# Designing a minibinder for the DUF4176 domain-containing protein of Listeria booriae

Target sequence: MDILKLGTVVSLKKGSQKIMIVSRFPLYNENGKKGYFDYSACFYPTGLVGPAVYFFNHEDIDEIYFEGYEDSSELDFQKKMQEEMKNNVHIKLQVEK

Starting binder sequence: SYDPYALRLAPGSGDPDKAAKQLKPAIELMIRLFKASDNPDLKRQLKGAVYDLGELYLKYSSDPDAKAKRDAWKAAVDSQ

Predicted complex (target, then binder):
Amino acid sequence: MDILKLGTVVSLKKGSQKIMIVSRFPLYNENGKKGYFDYSACFYPTGLVGPAVYFFNHEDIDEIYFEGYEDSSELDFQKKMQEEMKNNVHIKLQVEK
Amino acid sequence: SYDPYALRLAPGSGDPDKAAKQLKPAIELMIRLFKASDNPDLKRQLKGAVYDLGELYLKYSSDPDAKAKRDAWKAAVDSQ
């Protein structure tokens, strides 16, 4: 499964906001719940103006408006990170319904 | 209700209350940009951001006036 690139602009199924992906496989720890999501994103077009981001998974995405930049380093990152995730001890979290 | 997409303080922010208080100047900037813009797409995005960040401020800030501030911020972008 290919992960979306940094700078990718999307909307989420339960939202209408355009948001821009800024991390892949972010760790998360809140309310005693430890784990990760596929992505975090900031608002578009304002960017990371304050210290707040959305956390979500690939299945939460409604629309992709723009795919981010790709070079050989991104391709290698995805390969290496997917291998790292096979040994990941953290639980993949889900967005609440 | 709460954020369905797990809107959270950015990883590595440290103390959640301190990080949430940093949202106030960001929200106020977005309101200023909202009022200054004639672009309907930008205004719509800024209004949504003010709503979402306002809820996050209310959820995590220890400010005793957090609800009143959140309500005032929403009113500032609802007046269009």

All structures and outcomes below are model predictions, and none has been checked by experiment.

## Step 1: Ala10→Ile and Met30→Tyr

Swapping binder loop residue Ala10 for Ile and first-helix Met30 for Tyr leaves the ranking essentially unchanged. The model cannot place the binder reliably before or after, so there are no contacts to interpret. The starting design remains the parent sequence.

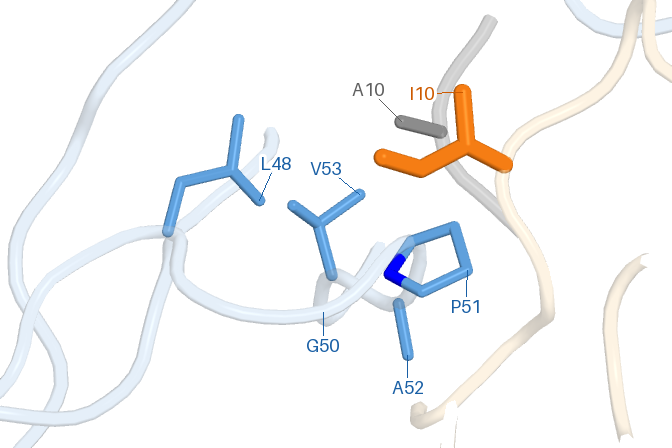
Ala10→Ile near target Gly50, Pro51 and Ala52, with the old side chain gray, the new one orange and target residues blue. Only one of the repeated predictions is pictured each time, with dashes for its possible hydrogen bonds; the description keeps to bonds found in a majority of the models.

## Step 2: Ala26→Met and Gln45→Trp

Ala26→Met in the binder's first helix and Gln45→Trp in its second have a neutral predicted effect. The binding position is still uncertain, and neither swap is kept.

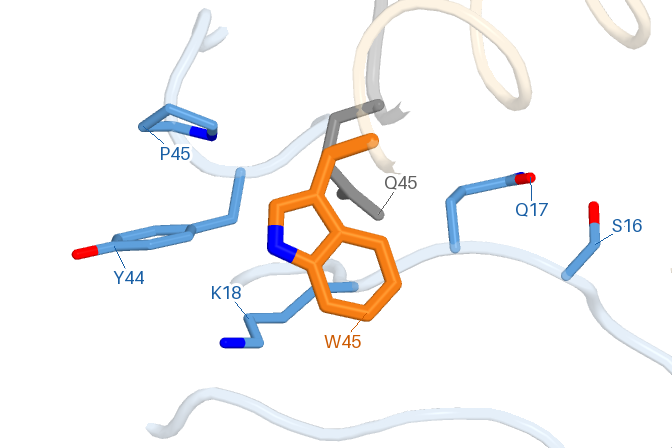
Gln45→Trp near target Gln17, Lys18 and Pro45.

## Step 3: Ala26→Tyr

Ala26→Tyr is predicted to be helpful. The binder now takes a defined position, with the tyrosine against target Val49 and Gly50. A broad ring may cover this small-residue loop in a way that alanine cannot. Tyr26 joins the parent sequence.

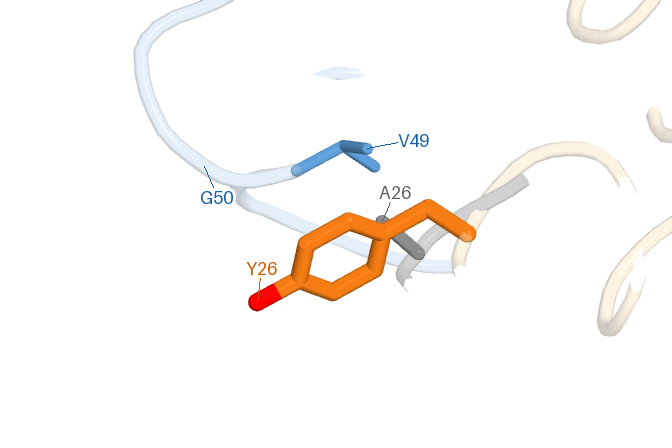
Ala26→Tyr beside target Val49 and Gly50.

## Step 4: Arg8→Phe

With Arg8→Phe in the binder's strand, predicted binding is weaker. Both residues make a backbone hydrogen bond with target Val53 and touch target Tyr28 and Phe55, but only arginine reaches target Phe37. Its long, flexible chain seems to suit this aromatic cluster better than a rigid ring. Arg8 stays.

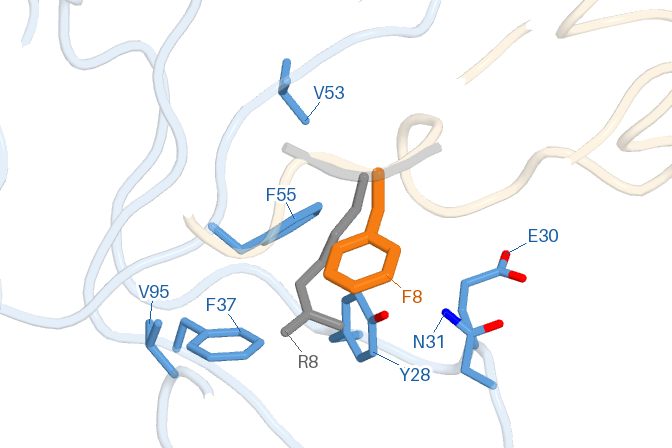
Arg8→Phe among target Tyr28, Phe37 and Phe55.

## Step 5: Leu42→Lys and Gln45→Val

Leu42→Lys and Gln45→Val, both in the second helix, make the design far less likely to bind, by the model. Previously, Leu42 rests on target Pro45 while Gln45 hydrogen-bonds to the backbone of target Lys18 and Tyr44. Afterward, the binder has no reliable placement. Adding charge to a nonpolar contact and removing a hydrogen-bonding amide could each be responsible. Both swaps are dropped.

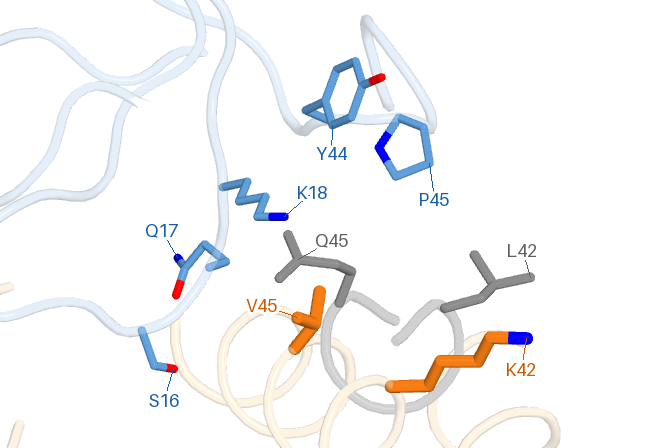
Gln45→Val and Leu42→Lys near target Lys18, Tyr44 and Pro45.

## Step 6: Tyr5→Asn and Leu46→Ile

The predicted effect of Tyr5→Asn with Leu46→Ile is positive. In the binder's opening loop, Tyr5 lies against target Lys14, Val95 and Glu96; asparagine keeps only the Glu96 contact but adds a hydrogen bond to its backbone. In the second helix, either residue at position 46 just grazes target Thr46. The new bond may help, though the swaps are not tested separately. Both enter the parent sequence.

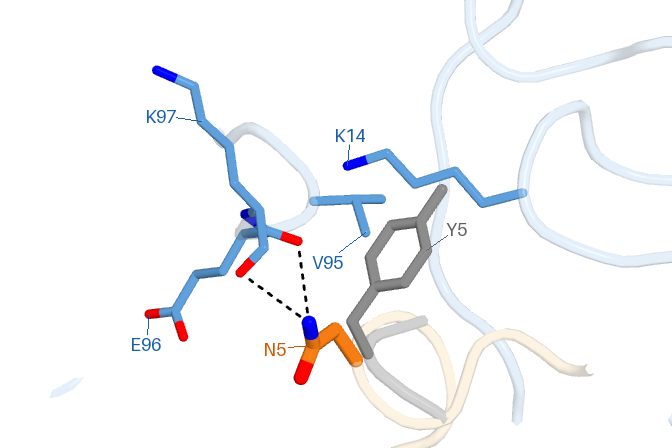
Tyr5→Asn near target Lys14, Val95 and Glu96.

## Step 7: Ala10→Met

The design ranks worse with Ala10→Met. This loop position keeps its backbone hydrogen bond and packing with target Pro51, and methionine adds a contact with target Val53. These contacts do not explain the decline. Ala10 is retained.

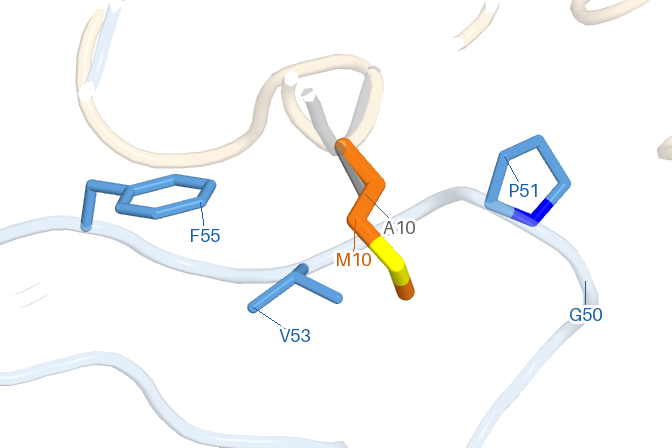
Ala10→Met beside target Pro51 and Val53.

## Step 8: Met30→Val

Met30→Val is predicted to be harmful. Methionine sits against target Thr46, which the shorter valine hardly reaches. Binder Gln22 gains a contact with target Pro51, but apparently this does not make up for the lost reach. The swap is discarded.

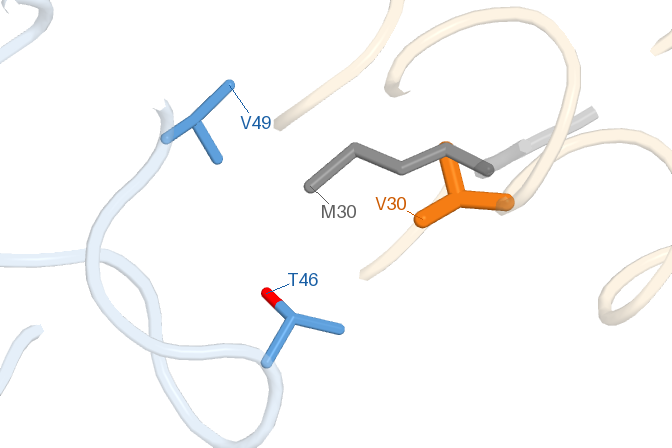
Met30→Val opposite target Thr46 and Val49.

## Step 9: Met30→Phe

Predicted binding is stronger with Met30→Phe. The ring preserves the contact with target Thr46 and extends to target Val49. Binder Gln22 again meets target Pro51, as it does with valine, so wider nonpolar coverage is the likelier explanation. The similar Tyr30 of step 1 says little, since that design has no defined placement. Phe30 is carried forward.

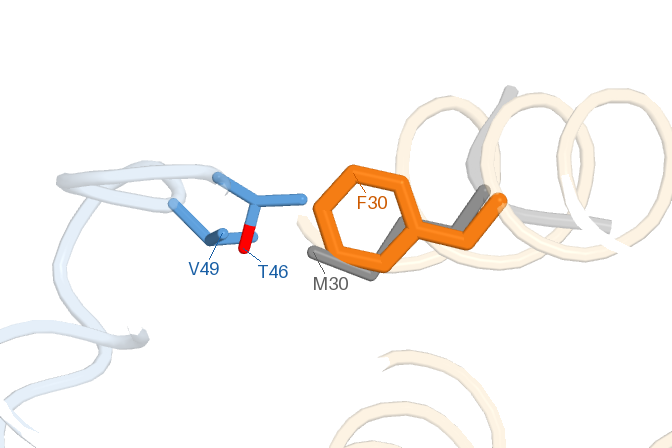
Met30→Phe opposite target Thr46 and Val49.

## Step 10: Arg8→Tyr

Arg8→Tyr has a strongly negative predicted effect. In the current parent sequence, Arg8 also forms a salt bridge with target Glu30. Tyrosine keeps the backbone bond and the contacts with target Tyr28 and Phe55, but loses the bridge and target Phe37. Both charge and reach appear to matter, and Arg8 remains.

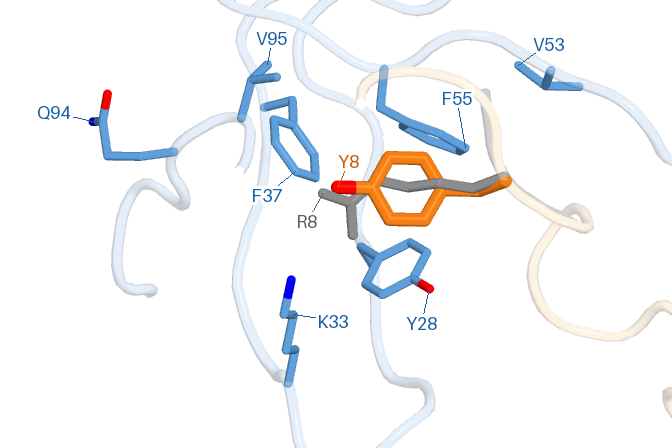
Arg8→Tyr among target Tyr28, Phe37 and Phe55.

## Step 11: Leu9→Asp

After Leu9→Asp in the binder's strand, the design ranks far worse. Leucine lies against target Pro51, whereas aspartate only brushes that residue and target Phe55. Neighboring binder Arg8 also loses target Glu30 and Phe37. A short, charged side chain probably suits the proline surface poorly and unsettles the strand. Leu9 is kept.

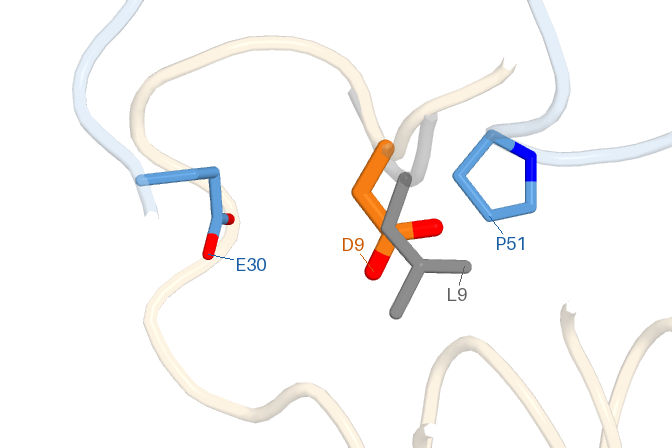
Leu9→Asp near target Pro51 and Glu30.

## Step 12: Arg8→Phe and Gly48→Ser

Pairing Arg8→Phe with Gly48→Ser in the second helix gives much weaker predicted binding. Serine makes fuller contact with target Gln17 than glycine does, but position 8 loses target Glu30 and Phe37, and binder Leu7 leaves target Phe43. Step 4 points to the arginine swap as a contributor, while serine's own effect is unknown. Neither is adopted.

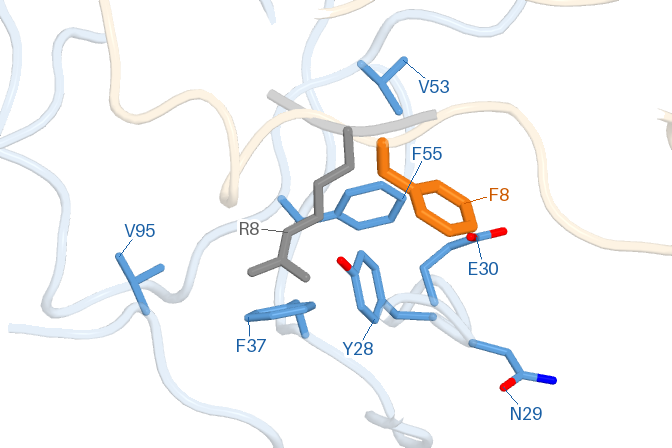
Arg8→Phe near target Tyr28, Glu30 and Phe37.

## Step 13: Arg8→Ala and Pro11→Ile

Together, Arg8→Ala and Pro11→Ile are predicted to be very harmful. Alanine retains the backbone bond to target Val53 and touches target Phe55, but gives up target Tyr28, Glu30 and Phe37. In the following loop, proline lies on target Tyr28 and Phe55, whereas isoleucine merely skims target Glu30. Both swaps strip cover from the same aromatic patch, so the blame cannot be divided. The parent sequence stands.

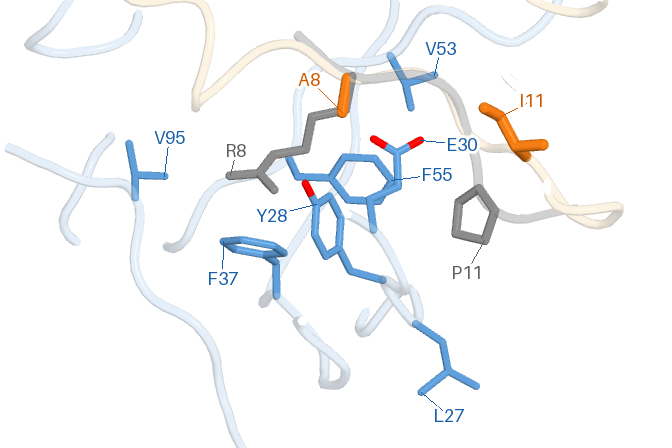
Arg8→Ala and Pro11→Ile near target Tyr28, Glu30 and Phe55.

## Step 14: Pro11→Arg and Asp52→Phe

By the model, Pro11→Arg with Asp52→Phe is much less likely to bind. Arginine trades proline's aromatic contacts for a slight touch on target Asn29. In the second helix, phenylalanine rests on target Tyr54 but cannot make aspartate's hydrogen bonds to it and to target Gln17. Either loss could matter, and both swaps are rejected.

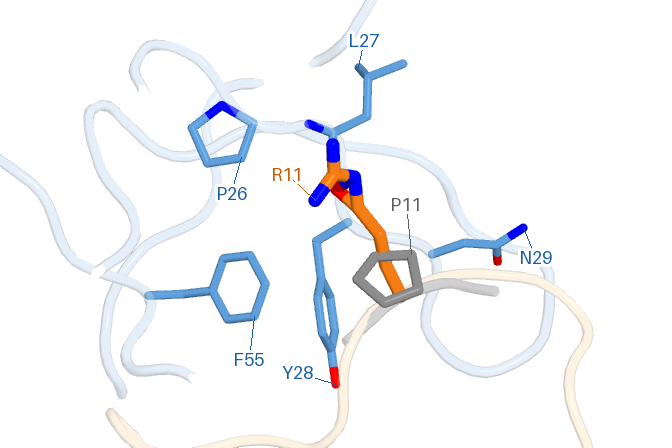
Pro11→Arg near target Tyr28, Asn29 and Phe55.

## Step 15: Leu7→Phe

Leu7→Phe in the binder's strand ranks worse. Both side chains touch target Phe43, Ala52, Val53 and Tyr54, so the local contacts give no clear reason. The bulkier ring may shift the surrounding packing, since binder Phe30 gains target Phe43 and binder Leu23 loses target Pro51. Leu7 stays.

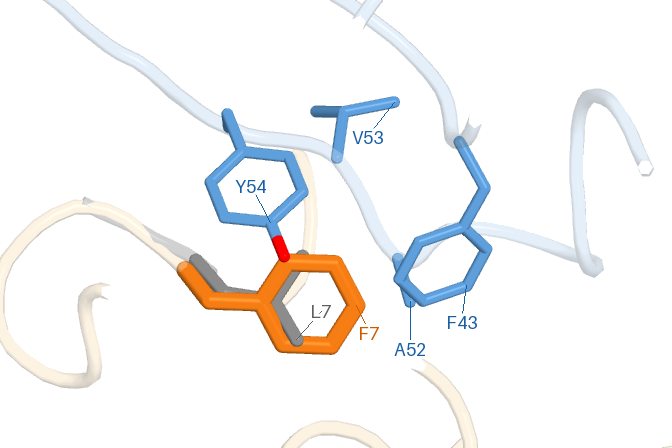
Leu7→Phe against target Phe43, Ala52, Val53 and Tyr54.

## Step 16: Gln45→Asn and Tyr60→His

For Gln45→Asn and Tyr60→His, both in the second helix, the predicted effect is positive. Asparagine keeps the hydrogen bond to the backbone of target Lys18, but gives up the bond to target Tyr44 and packing against target Gln17, Lys18 and Pro45. Neither residue at position 60 touches the target consistently. Elsewhere, binder Ala6 gains packing with target Val95, as does binder Asp52 with target Tyr54. The helix may settle better, but neither swap can be credited alone. Both are kept.

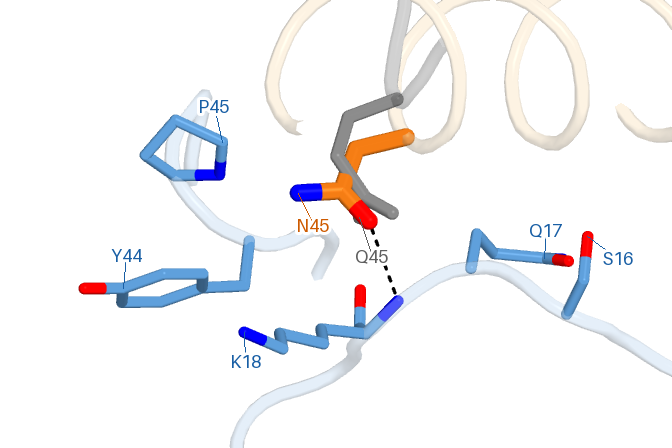
Gln45→Asn near target Gln17, Lys18, Tyr44 and Pro45.

## The resulting design

The best design comes from step 16 and carries Tyr5→Asn, Ala26→Tyr, Met30→Phe, Gln45→Asn, Leu46→Ile and Tyr60→His. It ranks far better than the start, and the model is confident of its interface.

Final binder sequence: SYDPNALRLAPGSGDPDKAAKQLKPYIELFIRLFKASDNPDLKRNIKGAVYDLGELYLKHSSDPDAKAKRDAWKAAVDSQ

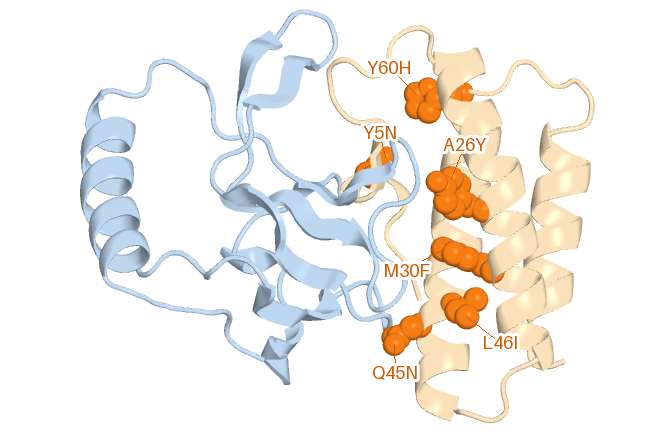
The final complex, with the target pale blue, the binder pale orange and side chains that differ from the start as orange spheres.

## What this target wants from a binder

The predictions favor a binder whose strand and flanking loops make backbone hydrogen bonds to target Pro51, Val53 and Phe55. Along this segment, they favor leucine at position 7 against target Phe43, arginine at 8 to span the aromatic cluster and pair with target Glu30, leucine at 9 against target Pro51, and a small residue at 10. Proline at 11 covers target Tyr28 and Phe55, though it is only replaced in paired swaps.

On the first helix, the model prefers aromatic rings, with Tyr26 and Phe30 covering the target loop around Thr46 and Val49. With less certainty, it favors leucine at 42 against target Pro45, an amide at 45 for the backbone of target Lys18, and aspartate at 52 for target Gln17 and Tyr54.

The predictions argue against replacing Arg8, putting a negative charge at 9, shortening the side chain at 30, or adding bulk at 7 or 10, even when a larger residue makes an extra contact.